Shaping a minibinder against Q8LAR0

The binder covers a patch of loops and short strand segments near the N-terminus of its target, the protein with UniProt accession Q8LAR0. The patch offers aromatic and other nonpolar side chains, several glycines that leave the backbone accessible, and charges of both signs. All structures and outcomes here come from a structural model, so they are plausible predictions that no experiment has checked.

Target sequence: FNDGLLPNGDFELGPRHSDMKGTQVINITAIPNWELSGFVEYIPSGHKQGDMILVVPKGAFAVRLGNEASIKQKISVKKGSYYSITFSAARTCAQDERLNVSVAPHHAVMPIQTVYSSSGWDLYSWAFKAQSDYADIVIHNPGVEEDPACGPLIDGVAMRALFPPRPTNKNILKNGGFEEGPWVLPNISSGVLIPPNSIDDHSPLPGWMVESLKAVKYIDSDHFSVPQGRRAVELVAGKESAVAQVVRTIPGKTYVLSFSVGDASNACAGSMIVEAFAGKDTIKVPYESKGKGGFKRSSLRFVAVSSRTRVMFYSTFYAMRNDDFSSLCGPVIDDVKLLSARRP

Starting binder, 92 residues: SKVTIRIEITVPDPETAEKIAEELKEFIEWLAELLGLEVEIEVEVRGDTVIVTIKIKGDPDEVEYLVKLLEMWLEELAKKLGGRVEVEVERE

Backbone model:
């Protein structure tokens, strides 16, 4: 397996005309590389269905999963390795919609939210550990509506091999730069949602757990301002936003947690406060954002009281971007280091 | 409204060109049916190059939508095939 879009993961290779009734796909193998079930539609961007105009986030086509619909693809993987799945999704109906993403026996149910992006499209991510040399990747709409076509649009299905995070020389915090994470689709500037942890306890952001009720956003330096490297995390609050990692510490030893707090240059202006925790020790870091990028460093010195110390970053900043007044946004965290102190 | 579209797609080999020519014609016919547009499609394969000429008649808004959709889609398709695409549009 090579990282990136699954074969025909952007659905730009479509069905034969003879396998279509309008936009409905009536042959379960008609979309190349995919096996279908339930009510599935192949949607050209800008297609009108009644009062709706169905626009896709990139390319010309997407798939709409109606009642009990599924798309499935078998992918060769390395048994025992970890992978993230990324896909774009949007609601098409007024009611709550969700998708079940699975590689048996593991799955996650993902609510399709309208408050993260004004376009209605967001990139979702999930992770799994390969149980065999093949993975059957299934994206399923479990919903049943009176209109059988009602259900989420899906586009841009991608996969990336994840490597277990390793400590570096002095930094005992893993993946502190967020450089290991889900696939970021080129030319899509919305970032990738990292949902709250699933049953399998494997994060698409290795080393980190999303401890908030809602997702955080994984952002890239091609589309956003990041403090260091190519990746960062935006703490986008719908209510609370938090990421955490438990690290091994030595009781009685002094450590310094250092990190950057900034904004993503996405018109997210306001008086932000990020709270960092190391066990019971905490620091509140104010950051006045103009939404035009930038960051500051901060640090928290503490004495470990346990062999395991929980490091957490937390924000309750609740705002919409000033350029669309609809997309959620928040402070950016990056370049997290936990180093032992030489002297008290 | 009446529009003529000429599409020239260059791909890595002639066998791929022949396959794409058949699929492209059928796919464009599907789009035209969805939009209620009348189309005449001529497809010619010259070695590794597919030449498609589409004469479209119908509602002006739907014709422009089809033109934009085809331009976007064919650019993505050419990238996937390691090829190039050129699109010329003549409006009458």
């Amino acid at each position: 397996f090579n990282d990136g879009l699954l074969p025909n993961g952007d659905f730009e290779l479509g069905p034969r005309h003879s396998d279509m009734k309008g936009t409905q796909v009536i042959n379960i193998t008609a979309i190349p590389n995919w096996e279908l079930s339930g009510f599935v539609e192949y949607i050209p961007s800008g297609h009108k269905q009644g009062d709706m105009i169905l626009v896709v986030p990139k390319g010309a086509f997407a798939v709409r999963l109606g009642n009990e619909a599924s798309i499935k693809q078998k992918i060769s993987v390395k048994k025992g390795s970890y992978y993230s799945i990324t896909f774009s999704a949007a609601r098409t109906c007024a009611q709550d919609e969700r998708l079940n993403v699975s590689v048996a026996p593991h799955h996650a149910v993902m609510p399709i939210q309208t408050v993260y992006s004004s376009s209605g499209w967001d990139l979702y991510s999930w992770a799994f550990k390969a149980q065999s040399d093949y993975a059957d990747i299934v994206i399923h709409n479990p919903g049943v509506e009176e209109d059988p076509a009602c259900g989420p649009l899906i586009d841009g299905v991608a996969m990336r091999a994840l490597f277990p995070p390793r400590p570096t020389n002095k930094n005992i915090l893993k993946n502190g730069g967020f450089e290991e994470g889900p696939w970021v689709l080129p030319n899509i500037s919305s970032g990738v949602l990292i949902p709250p942890n699933s049953i399998d306890d494997h994060s698409p952001l290795p080393g980190w757990m999303v401890e908030s009720l809602k997702a955080v956003k994984y952002i890239d330096s091609d589309h956003f301002s990041v403090p260091q490297g190519r990746r960062a995390v935006e703490l986008v609050a719908g209510k609370e936003s938090a990421v955490a990692q438990v690290v091994r510490t030595i009781p009685g030893k002094t450590y310094v947690l250092s990190f950057s707090v900034g904004d993503a240059s996405n018109a997210c202006a306001g008086s932000m406060i990020v709270e960092a925790f190391a066990g019971k020790d905490t620091i509140k870091v104010p950051y006045e954002s103009k939404g035009k990028g930038g960051f500051k460093r901060s640090s928290l010195r503490f004495v470990a009281v346990s062999s395991r110390t929980r490091v957490m970053f937390y924000s309750t900043f609740y705002a919409m971007r000033n350029d669309d007044f609809s997309s959620l946004c928040g402070p950016v965290i990056d370049d997290v280091k936990l180093l032992s102190a030489r002297r008290p | 409204s009446k529009v003529t579209i000429r599409i020239e797609i260059t791909v890595p080999d002639p066998e791929t060109a022949e396959k794409i020519a058949e699929e492209l014609k059928e796919f464009i016919e599907w789009l035209a049916e969805l939009l209620g547009l009348e189309v005449e499609i001529e497809v010619e394969v010259r070695g590794d190059t597919v030449i498609v000429t589409i004469k479209i008649k119908g509602d002006p808004d739907e014709v422009e939508y089809l033109v934009k959709l085809l331009e976007m889609w064919l650019e993505e398709l050419a990238k996937k095939l390691g090829g190039r695409v050129e699109v010329e549009v003549e409006r009458e």

Two binder helices meet the target. On the first, Trp30 lies against the target's His17, Met20, Tyr42 and Pro44. On the second, Leu69, Met72 and Trp73 together cover the target's Gly59, Ala60 and Phe61. Each mutant is built from the running best and compared with it.

The first mutant changes aspartate 61 to glutamate and methionine 72 to phenylalanine, both on the second helix. Asp61 has no stable target contact, while Met72 rests on the target's Gly59 and Ala60. It is far inferior by the score and is dropped. The binder can no longer be placed reliably, perhaps because a rigid ring does not fit so near the target's backbone.

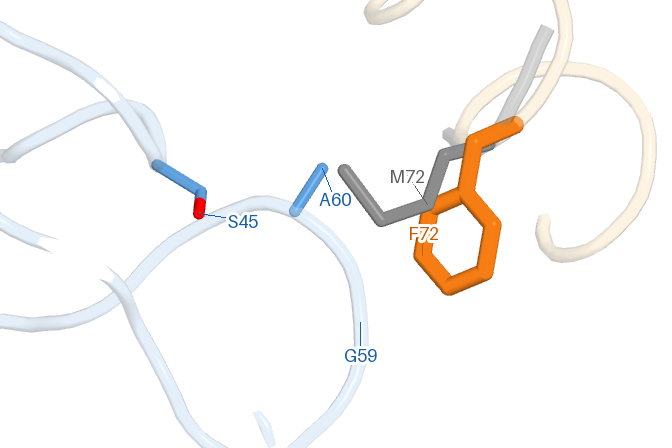
Methionine 72 to phenylalanine, with the old side chain gray, the new one orange and the target's Ser45, Gly59 and Ala60 blue. Each close-up shows one of several predicted models, with close polar atoms joined by dashes; the text counts only contacts that most of the models share.

Next, aspartate 61 to glutamate comes with lysine 79 to glutamate on the same helix. Neither old residue holds on to the target. The result is inferior by the score. Glu61 grazes the target's Lys48, and Glu79 finds no partner. Added negative charge may be unwelcome toward the target's acidic Asp10 and Glu12, but no direct contact shows this.

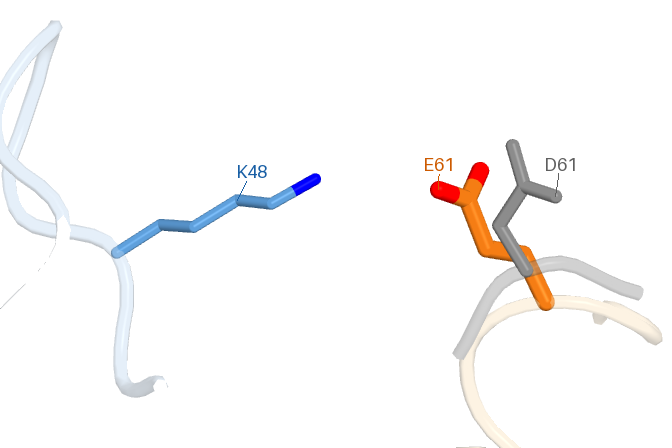
Aspartate 61 to glutamate beside the target's Lys48.

Another mutant pairs aspartate 61 to glutamate with glutamate 62 to phenylalanine, at a neighboring position that also lacks a stable contact. By the score it is inferior, so the starting design stays. Glu61 again brushes the target's Lys48, Phe62 engages nothing, and the binder's Tyr65 loses its hydrogen bond to the target's His47 backbone, which may contribute.

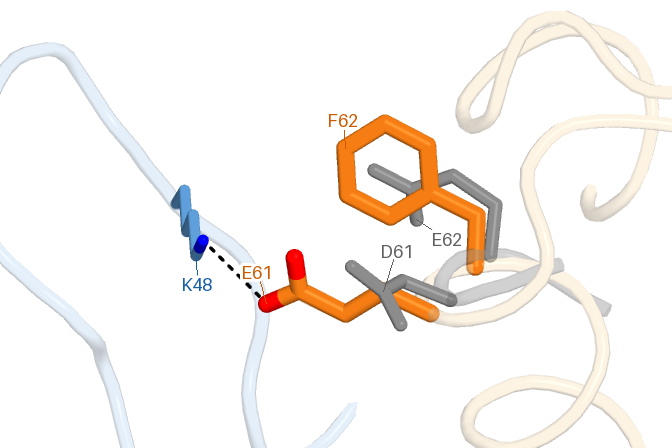
Aspartate 61 to glutamate and glutamate 62 to phenylalanine, with the target's Lys48.

Aspartate 61 to glutamate is then combined with isoleucine 20 to phenylalanine on the first helix. Neither old residue is part of the interface. This mutant is slightly superior by the score and becomes the running best. The new side chains make no lasting target contact either. Phe20 might improve the binder's own packing, but that is a guess.

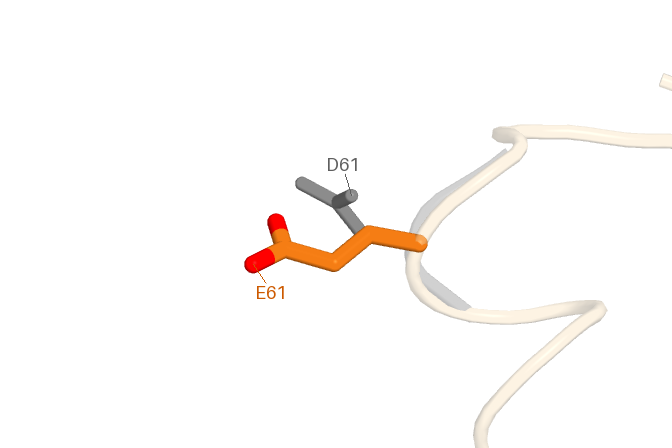
Aspartate 61 to glutamate, with no target residue near enough to draw.

The next mutant returns phenylalanine 20 to isoleucine, away from the interface, and changes glutamate 76 to aspartate. Glu76, on the second helix, forms a salt bridge with the target's Lys58 and sits near its Asp10. The pair proves inferior by the score. Asp76 lacks the bridge and lies near both Asp10 and Glu12 of the target, so the shorter acid probably trades attraction for repulsion. Losing Phe20 may also matter.

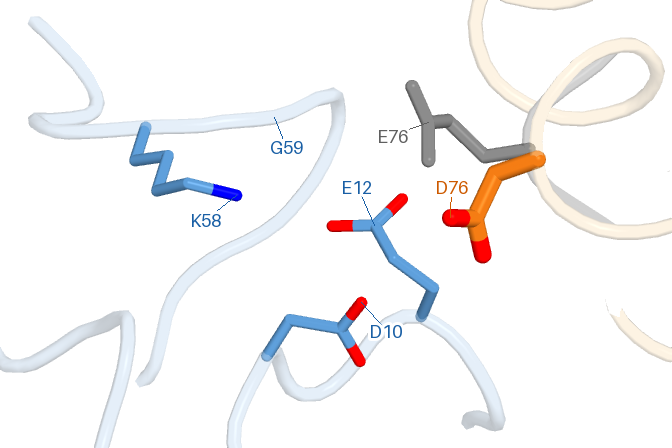
Glutamate 76 to aspartate among the target's Asp10, Glu12, Lys58 and Gly59.

Phenylalanine 20 to isoleucine now comes with glutamate 29 to aspartate, where Glu29 on the first helix just reaches the target's His17. The score is about level, and the running best stands. Asp29 keeps that faint touch, while the binder's Glu26 and Glu33 gain contacts with the same histidine. Since Ile20 is tolerated here, Asp76 is the likelier cause of the previous loss.

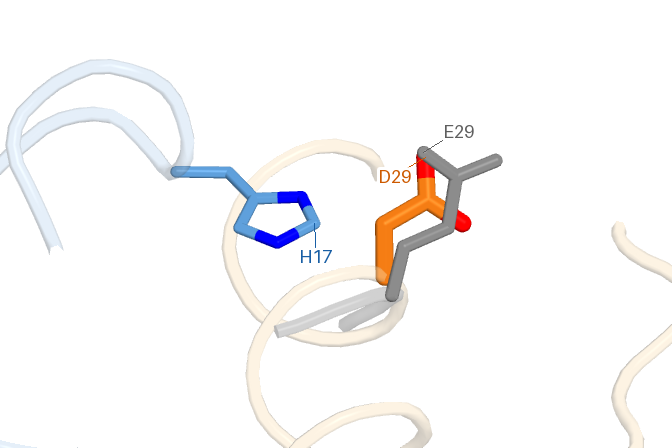
Glutamate 29 to aspartate beside the target's His17.

Four replacements follow together: phenylalanine 27 to leucine, methionine 72 to leucine, glycine 83 to alanine and arginine 84 to lysine. Phe27, on the first helix, touches the target's Gly14, Tyr42 and Phe61, and Met72 covers its Gly59 and Ala60. Gly83 in a loop and Arg84 in a strand lie outside the interface. The mutant is superior by the score, and all four are carried forward. Leu27 touches only Phe61, Leu72 keeps methionine's partners, and the other two stay clear. The binder's Glu26 gains contacts with the target's Arg16 and His17. A smaller residue at 27 may let the helix settle against that loop, though no single replacement can be credited.

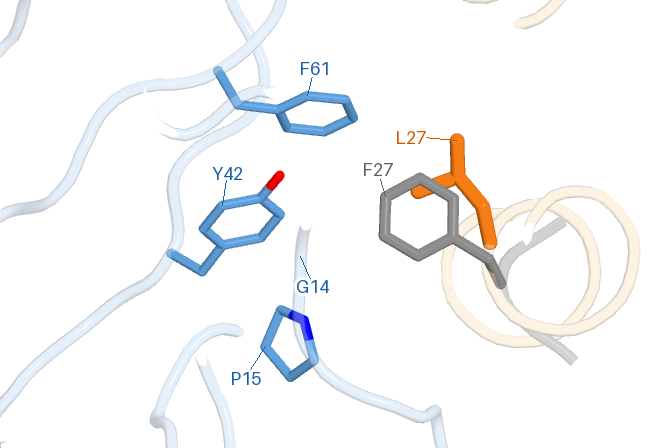
Phenylalanine 27 to leucine, with the target's Gly14, Pro15, Tyr42 and Phe61.

On the first helix, glutamate 23 to glutamine accompanies leucine 27 to methionine. Glu23 skims the target's Leu13, and Leu27 leans on its Phe61. The score hardly moves, and neither is kept. Gln23 hydrogen-bonds to the target's Gly14 backbone and Met27 adds Gly14 and Tyr42, but the binder's Trp30 and Leu69 lose touch with Phe61. Gains and losses may cancel.

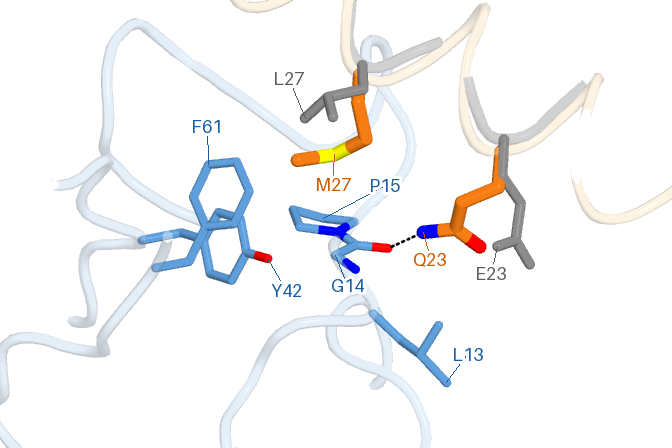
Leucine 27 to methionine and glutamate 23 to glutamine near the target's Leu13, Gly14, Tyr42 and Phe61.

Glutamate 23 to glutamine is also tried with isoleucine 9 to phenylalanine on the first strand and leucine 35 to methionine on the first helix. Of the old residues, only Glu23 reaches the target, faintly, at Leu13. This mutant roughly ties by the score and is set aside. None of the new side chains holds a target contact, which fits the lack of change.

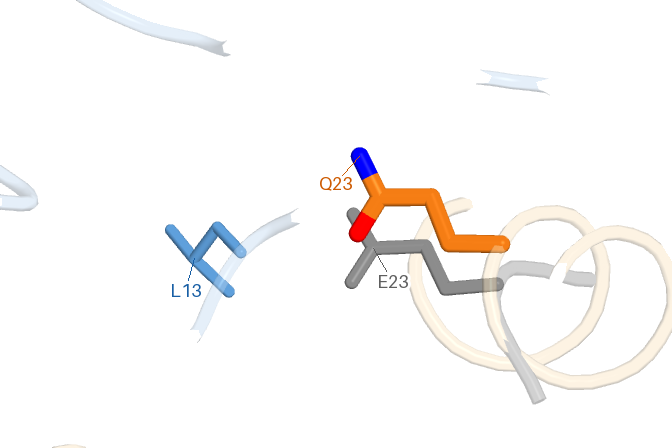
Glutamate 23 to glutamine beside the target's Leu13.

Then come glutamate 29 to asparagine and tryptophan 30 to alanine. Glu29 now rests on the target's His17. Trp30 spans the target's His17, Met20, Thr23, Tyr42, Pro44 and Phe61, and hydrogen-bonds to its Gly22 backbone. By the score the mutant is far inferior. Its position on the target is uncertain, so new contacts cannot be trusted. Losing tryptophan is the likely cause, since alanine supplies neither its broad surface nor its ring NH.

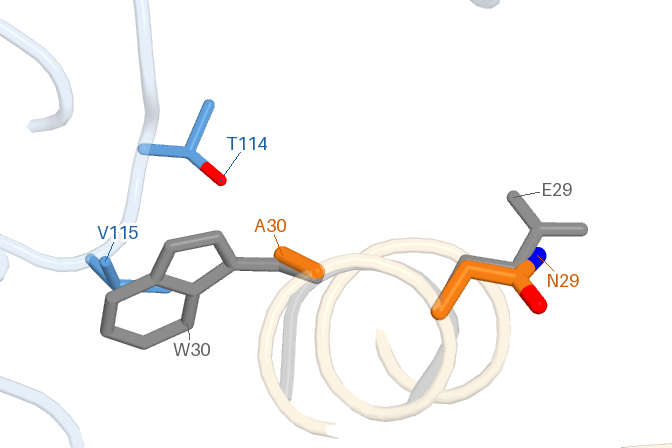
Tryptophan 30 to alanine and glutamate 29 to asparagine, with the old binder overlaid on the new placement near the target's Thr114 and Val115.

Leucine 35 to methionine is next paired with leucine 77 to methionine. Leu35 has no regular partner, and Leu77 on the second helix only brushes the target's Leu13. The mutant is about even by the score and is not adopted. Met77 sits more fully against Leu13 and Met35 stays out of contact, so the added packing seems insufficient here.

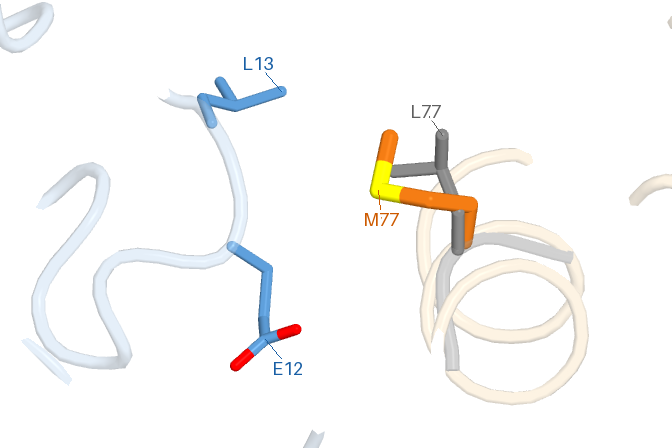
Leucine 77 to methionine, with the target's Glu12 and Leu13.

Leucine 77 to methionine then joins isoleucine 9 to phenylalanine. As before, Leu77 grazes the target's Leu13 and Ile9 is off the interface. Slightly superior by the score, this becomes the running best. Met77 again meets Leu13, and the binder's Lys80 regains the target's Glu12, while Phe9 could act through the fold. Both replacements appeared earlier in level mutants containing Met35, and the contacts do not explain the difference.

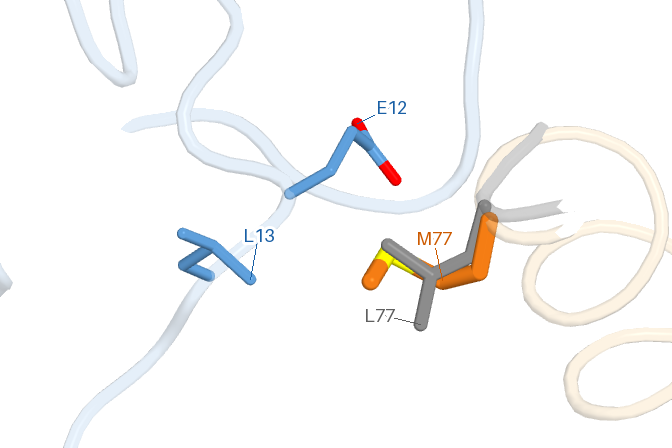
Leucine 77 to methionine near the target's Glu12 and Leu13.

Tyrosine 65 to isoleucine is made alone. Tyr65, on the second helix, lies over the target's Ser45 and Gly46 and hydrogen-bonds to its backbone at Pro44, Ser45 and His47. The score is essentially unchanged, so tyrosine stays. Ile65 makes only glancing contact, and the binder's salt bridges to the target's Arg16 vanish. New contacts may compensate, including a bridge from the binder's Glu62 to the target's Lys48.

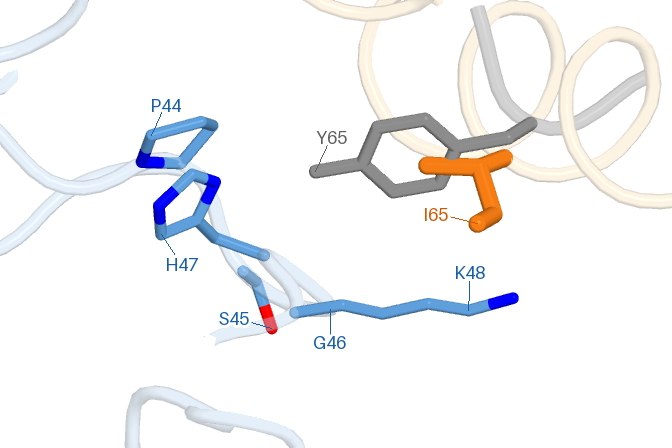
Tyrosine 65 to isoleucine along the target's Pro44 through Lys48.

Another mutant changes glutamate 29 to asparagine, glutamate 61 to glutamine and tryptophan 73 to tyrosine. Glu29 touches the target's His17, Glu61 now pairs with its Lys48, and Trp73 covers its Ala60 and Phe61 while hydrogen-bonding to its Glu12 backbone. The result is comparable by the score and is not kept. Asn29 scarcely reaches His17, Gln61 loses the pairing and Tyr73 retains only Phe61. A restored salt bridge from the binder's Glu76 to the target's Lys58 may offset this. Tolerance of Asn29 also points to Ala30 as the cause of the earlier large loss.

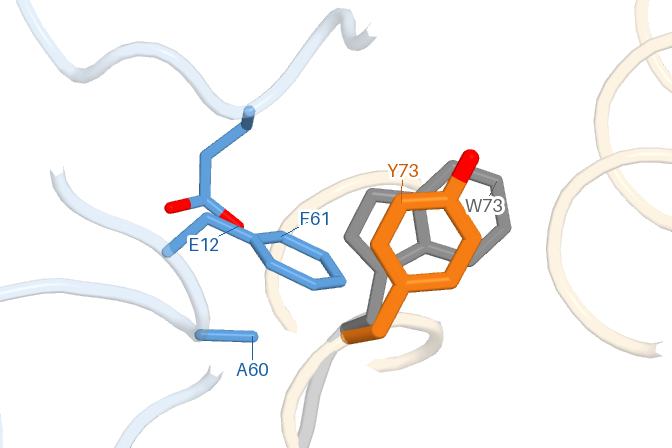
Tryptophan 73 to tyrosine, with the target's Glu12, Ala60 and Phe61.

The overall best carries Phe9, Phe20, Leu27, Glu61, Leu72, Met77, Ala83 and Lys84. It is far superior to the start by the score, and its interface is predicted with confidence.

Final sequence: SKVTIRIEFTVPDPETAEKFAEELKELIEWLAELLGLEVEIEVEVRGDTVIVTIKIKGDPEEVEYLVKLLELWLEEMAKKLGAKVEVEVERE

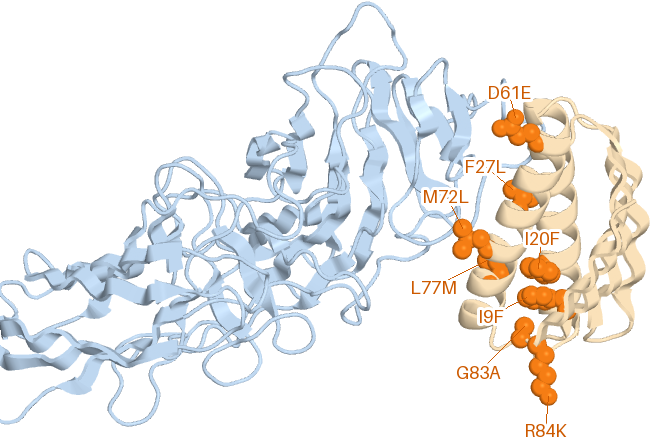
The whole final complex, with the target pale blue, the binder pale orange and side chains that differ from the start as orange spheres.

For this target, the predictions favor a tryptophan at binder position 30, supported by leucines at 27, 31, 34 and 69 around the target's Thr23, Pro44 and Phe61. They favor leucine or methionine at 72 against the target's Gly59 and Ala60, and perhaps methionine at 77 against its Leu13. Position 73 accepts tryptophan or tyrosine, and 65 accepts tyrosine or isoleucine. At the rim, the best design sets glutamates 22 and 26 against the target's Arg16, Glu61 against its Lys48, and Lys80 against its Asp10. The main things to avoid, each inferred from paired replacements, are a small residue at 30, phenylalanine at 72 and aspartate at 76.